Side-chain replacements in a minibinder against a UspA domain-containing protein

The target was a UspA domain-containing protein from Halobacteria: MSRILVPLAVLEGESVSPGLVRLLEPADVTVLGYHVLPEQTPPDQARVQYGDRATATLETLTATFEAGGGAADYRLAFTHDRDRTIDRVAAETGSQAYVLTGIADSIDRLLVPLTGDVAADRVLAFVADLIDDREIGVTLFLATDAEADGRLLLEEAAETLSSRGIDTESTLVVSEGALGGRTFDALREDAAAHDAVVVGERAPSLQSLLFGDEAERLAAESVGPVLVVRRPDDSSAEGESGSGSESEPKP

The starting minibinder: SSSFEGGSFSPALEQNIRNVFAAMYFGDKEEAKKQLEEAKRLAEEEPENAEYYRKLEKILREYLAQ

All structures and outcomes below were predicted by computation, and none was measured in a laboratory.

1. The replacement F9L sharply decreased predicted affinity. In the starting design, which served as the first parent, F9 lay in a binder loop and rested against the target's helical residues R217 and L218. The mutant could not be placed reliably on the target. Leucine is also hydrophobic, so the site probably needed the reach or flat face of the ring.

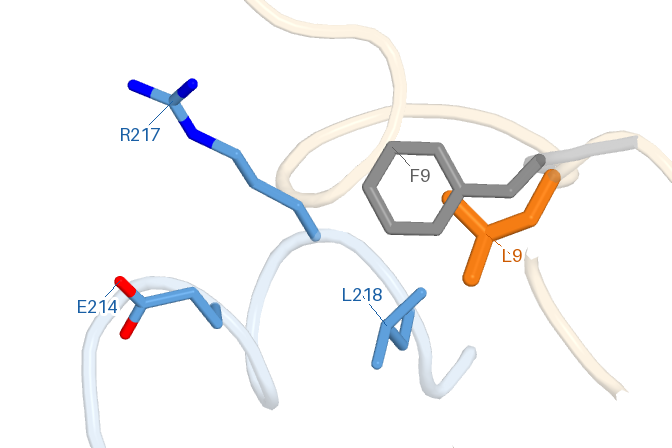
F9L is overlaid on the parent's pose near target E214, R217 and L218, with the old side chain gray, the new one orange and target residues blue. The close-ups each come from a single predicted structure, whose polar contacts are dashed; the text follows the consensus of the predictions, so the two can differ.

2. With I17V, predicted affinity fell steeply. I17, in the binder's first helix, had leaned on target L218, and the mutant gave no dependable model of the complex. Valine keeps the branching of isoleucine but is one carbon smaller, and it may have been too short to reach that leucine.

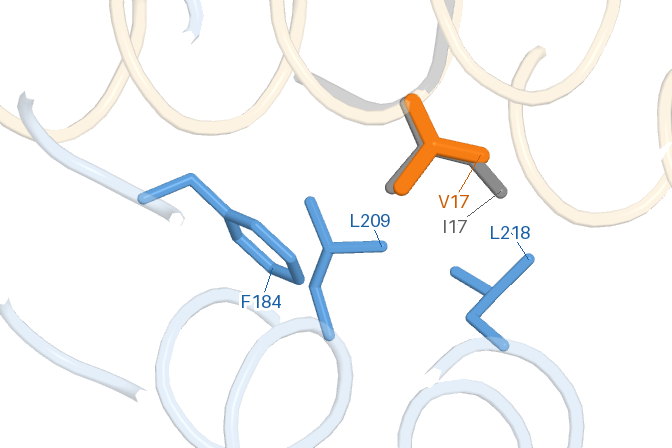
I17V is overlaid on the parent's pose beside target F184, L209 and L218.

3. F26G caused a large decrease in predicted affinity. The parent's ring extended from helix 1 to cover target A143, T144 and S175, whereas the mutant's position on the target was uncertain. Glycine removes the whole side chain and also tends to loosen a helix, and either effect could have contributed.

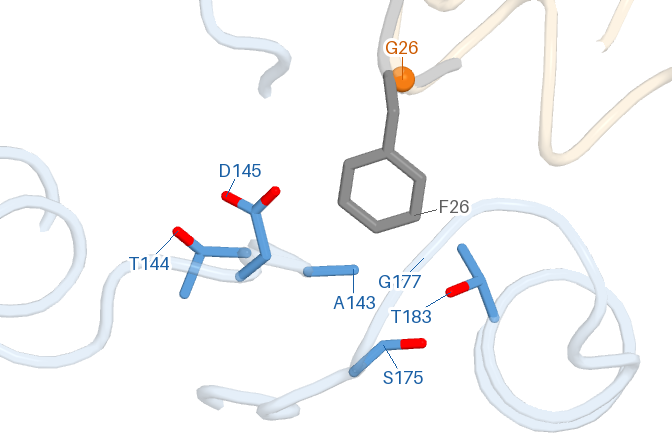
F26G is shown on the parent's pose with target A143, T144 and S175.

4. Together, M24I, Q35R and Y63F increased predicted affinity. In helix 1, I24 retained methionine's contact with target L206 but lost its backbone hydrogen bond to target R202. Binder position 35, in helix 2, had no consistent partner before or after. In helix 3, Y63 had only grazed target R202, and F63 grazed both R202 and S205. Elsewhere, binder Q66 gained a contact with target A203. These small shifts did not clearly explain the increase, and no single replacement could be credited. The triple mutant became the parent.

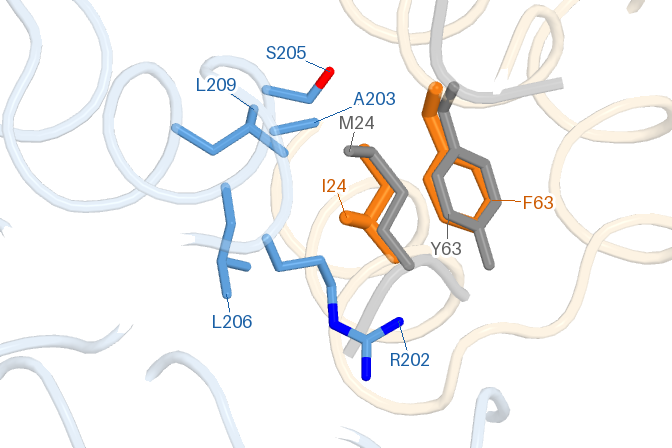
M24I and Y63F appear with target R202, A203, S205 and L206.

5. F21L lowered predicted affinity greatly. From helix 1, F21 had sat in a largely hydrophobic patch formed by target T183, F184, L187, L206, L209 and L210. No trustworthy bound arrangement emerged for the mutant. A leucine was probably too small to span a surface assembled from two separate stretches of the target chain.

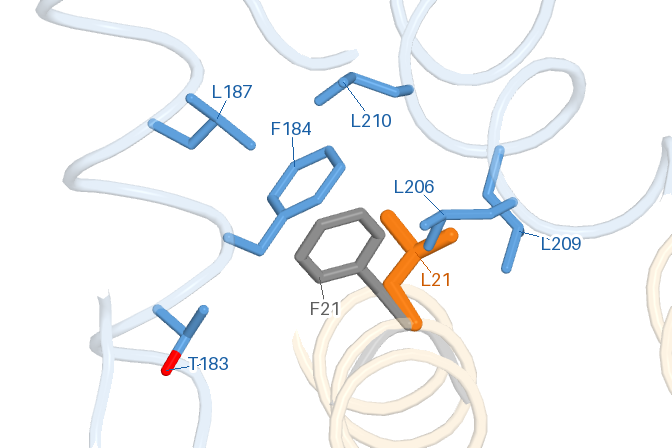
F21L is overlaid on the parent's pose among target T183, F184, L187, L206, L209 and L210.

6. I17Y raised predicted affinity. Isoleucine had touched target F184 and L218 in the parent. Tyrosine kept both, extended to target L209, E214 and A215, and formed a hydrogen bond to the backbone of L209. The site appeared to have room for a longer side chain with a polar tip, a reading consistent with the decrease seen for the shorter valine. Y17 was carried forward in the new parent.

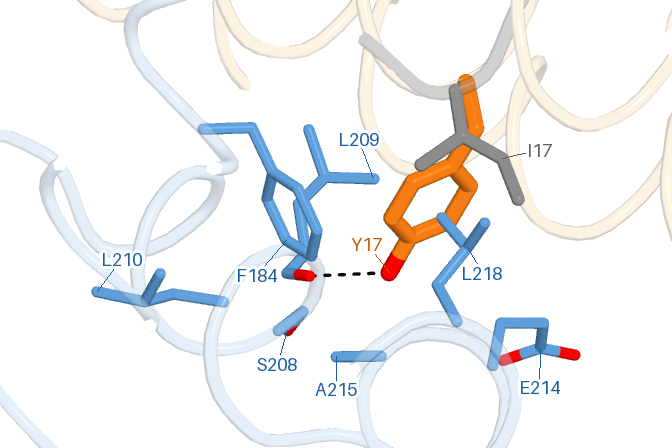
I17Y is shown with target F184, L209, E214, A215 and L218.

7. The combination of I24K, E31D and K58T produced a steep drop in predicted affinity. In the parent, I24 had contacted target L206, E31 in helix 2 had contacted target A178, and K58 had lacked a lasting partner. The mutant complex was too uncertain to interpret. Placing a charged lysine against a leucine was a plausible cost, but its effect could not be separated from those of the other two replacements.

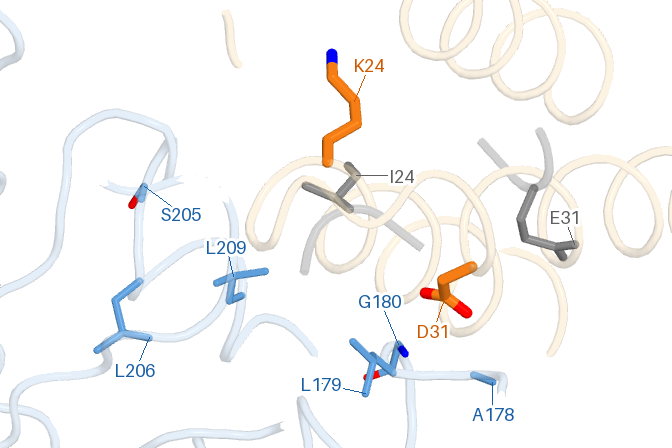
I24K and E31D appear with target A178, S205, L206 and L209.

8. For A22L, predicted affinity was far below the parent's. The alanine methyl group in helix 1 had fitted against A178 in a target loop, and the leucine mutant found no convincing placement. The helix probably approached this loop too closely to accept a bulkier side chain, even a hydrophobic one.

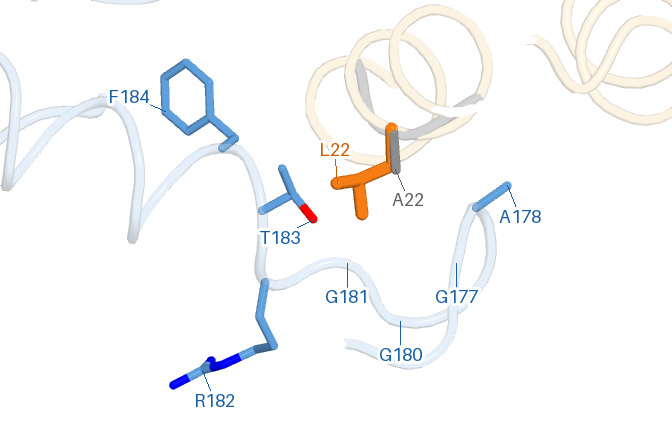
A22L is overlaid on the parent's pose near target A178, G180 and G181.

9. A mutant carrying I24E, K55R and L56F showed a large decrease in predicted affinity. E24 gave up the contact with target L206, lay against A203, P204 and S205 instead, and hydrogen-bonded to both the backbone and side chain of S205. In helix 3, R55 preserved lysine's salt bridge to target E214, while F56 lost leucine's slight touch on target L209. Binder F21 gained contact with target L187, but binder E14, Y17 and R18 lost their packing against target L218, E214 and D185, respectively. The new polar bonds apparently did not make up for the lost packing, although the responsible replacement was not isolated.

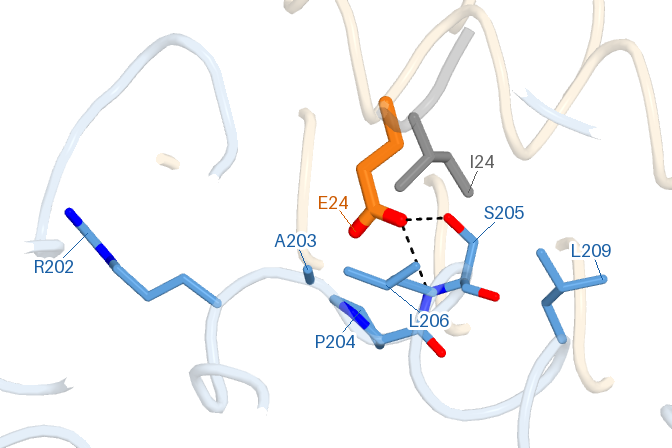
I24E is shown with target A203, P204, S205 and L206.

10. D28L decreased predicted affinity severely. D28 lay in the binder loop after helix 1 and touched target A178, and the mutant had no well-defined bound position. That contact alone did not explain so large an effect. Aspartate often supports turns between helices, so the cost may have arisen in the binder's own shape.

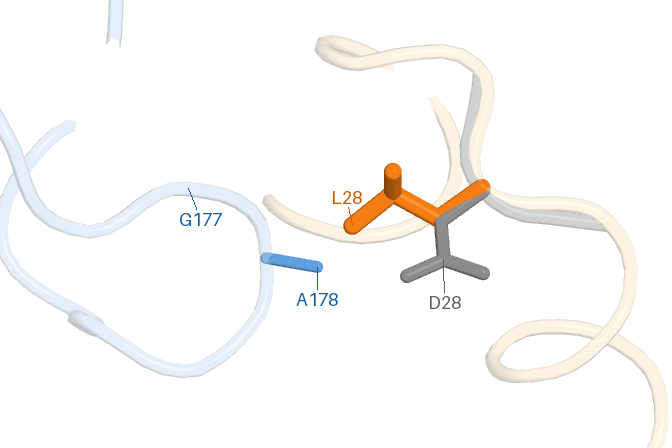
D28L is overlaid on the parent's pose beside target G177 and A178.

11. After Y25F, predicted affinity dropped sharply. The tyrosine in helix 1 had nestled against target T115, A143 and T183 while hydrogen-bonding to the backbone of target L114 and A143. The mutant's binding geometry could not be established. Since phenylalanine lacks only the hydroxyl, those hydrogen bonds were probably what anchored the ring in this part of the site.

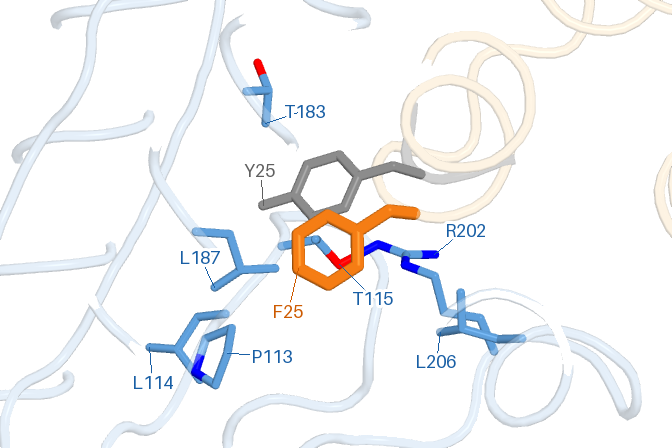
Y25F appears with target L114, T115, T183 and L187.

12. F9L, made this time in the parent containing Y17, again caused a large fall in predicted affinity. Here the binder's phenylalanine had lain across target E214, R217 and L218, and once more the leucine mutant could not be positioned with confidence. The added contacts of Y17 evidently did not make the loop's ring dispensable.

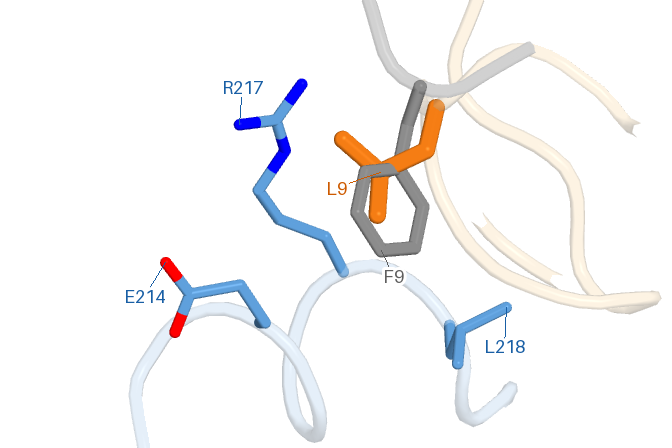
F9L is shown on the parent's pose against target E214, R217 and L218.

13. E14K, Y17W and K55N jointly decreased predicted affinity by a wide margin. The binder shifted on the target. W17 kept target L218 but exchanged tyrosine's other contacts, including the hydrogen bond to L209, for A219 and V223. Position 14 in helix 1 moved from target L218 to S222, and N55 lost the salt bridge to target E214. Binder R18 left target F184 and D185, breaking another salt bridge, and bonded to the backbone of S222. Binder F9 and Q15 picked up target E221 and R188, respectively. The bulk of tryptophan may have driven the shift, but the two changes in charge could also have done so.

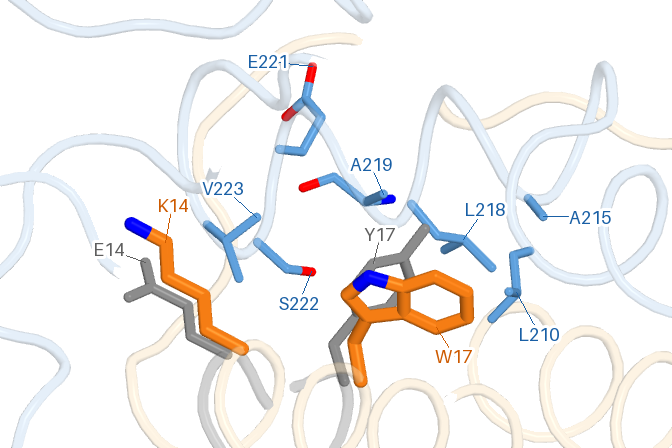
Y17W and E14K are shown with the parent overlaid on the mutant's pose, near target L218, A219, S222 and V223.

14. Repeating F26G in the current parent reduced predicted affinity drastically. The binder's ring had covered target A143, T144 and G177, and without it no reliable complex was obtained. The same result in two backgrounds supported a need for this side chain, whether for packing against the end of the target's strand or for keeping helix 1 in shape.

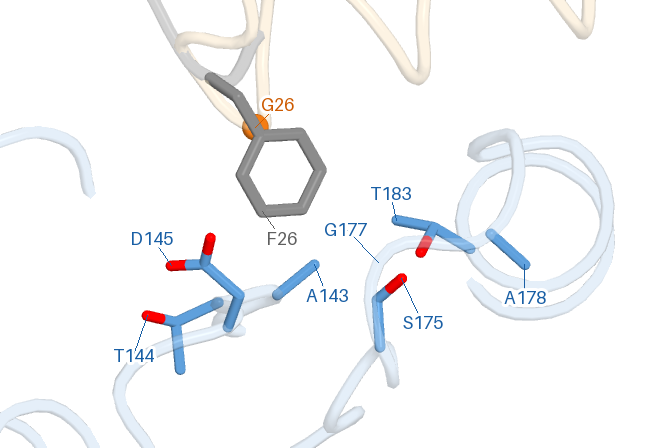
F26G appears with target A143, T144 and G177.

15. The replacement I24V increased predicted affinity. Valine held the contact with target L206, added one with L209, and restored the hydrogen bond from the binder's backbone to target R202. In helix 3, binder Y52 also regained a hydrogen bond to target R217. The smaller nonpolar side chain may have let the helix settle more snugly against the target. This mutant became the parent.

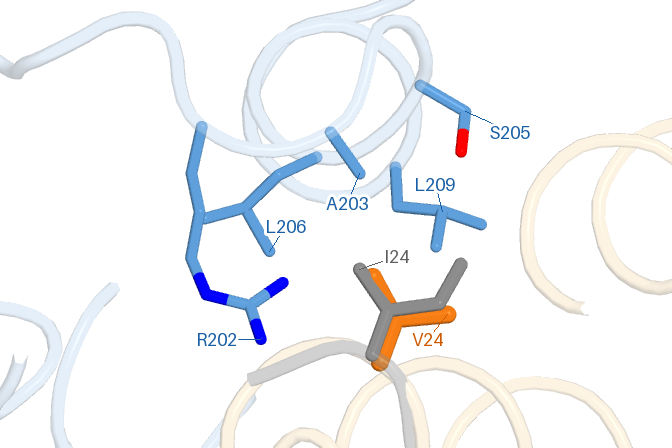
I24V is shown with target R202, L206 and L209.

16. When Y17I, E31Y and F63Y were combined, predicted affinity decreased greatly. I17 touched only target L218, forfeiting tyrosine's packing on F184, L209 and E214 and its hydrogen bonds to the backbone of L209 and A215. Y31 lost the contact with target A178, and Y63 merely brushed target R202. Binder F21 and V24 also parted from target L209. Given mutant 6, the reversal at position 17 was a likely contributor, though the other replacements may have added to the loss.

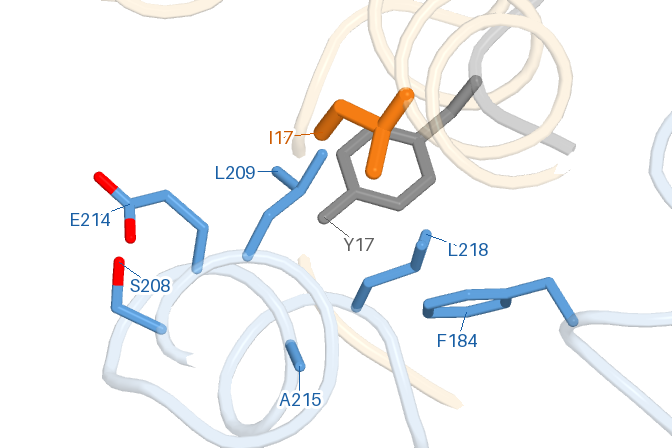
Y17I appears with target F184, L209, E214, A215 and L218.

The best design was mutant 15, whose predicted affinity was far above that of the starting design. It differed from the start by I17Y, M24V, Q35R and Y63F: SSSFEGGSFSPALEQNYRNVFAAVYFGDKEEAKKRLEEAKRLAEEEPENAEYYRKLEKILREFLAQ

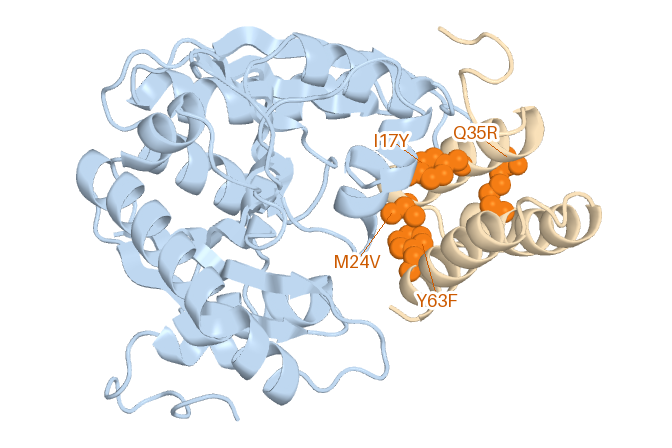
The whole final complex is shown with the target pale blue, the binder pale orange and the side chains that differ from the start as orange spheres.

The predictions favored an interface carried by aromatic side chains on the binder's first helix and the loop before it. F21 spanned the hydrophobic patch around target F184 and L210, F26 covered target A143 and T144, and F9 lay against target E214 and R217. Tyrosine was preferred at binder positions 17 and 25, where it combined ring packing with hydrogen bonds to the target's backbone. Between these rings, small nonpolar residues fared best, with alanine at 22 and valine at 24. Around this core, binder R18 and K55 formed salt bridges with target D185 and E214, and binder Y52 hydrogen-bonded to target R217, although none of these was tested alone.

The predictions disfavored smaller side chains at binder positions 9, 17, 21 and 26, removal of the hydroxyl at 25, and leucine in place of A22 or D28. Charged residues at 24 and tryptophan at 17 also looked unfavorable, with less certainty because they appeared only alongside other replacements.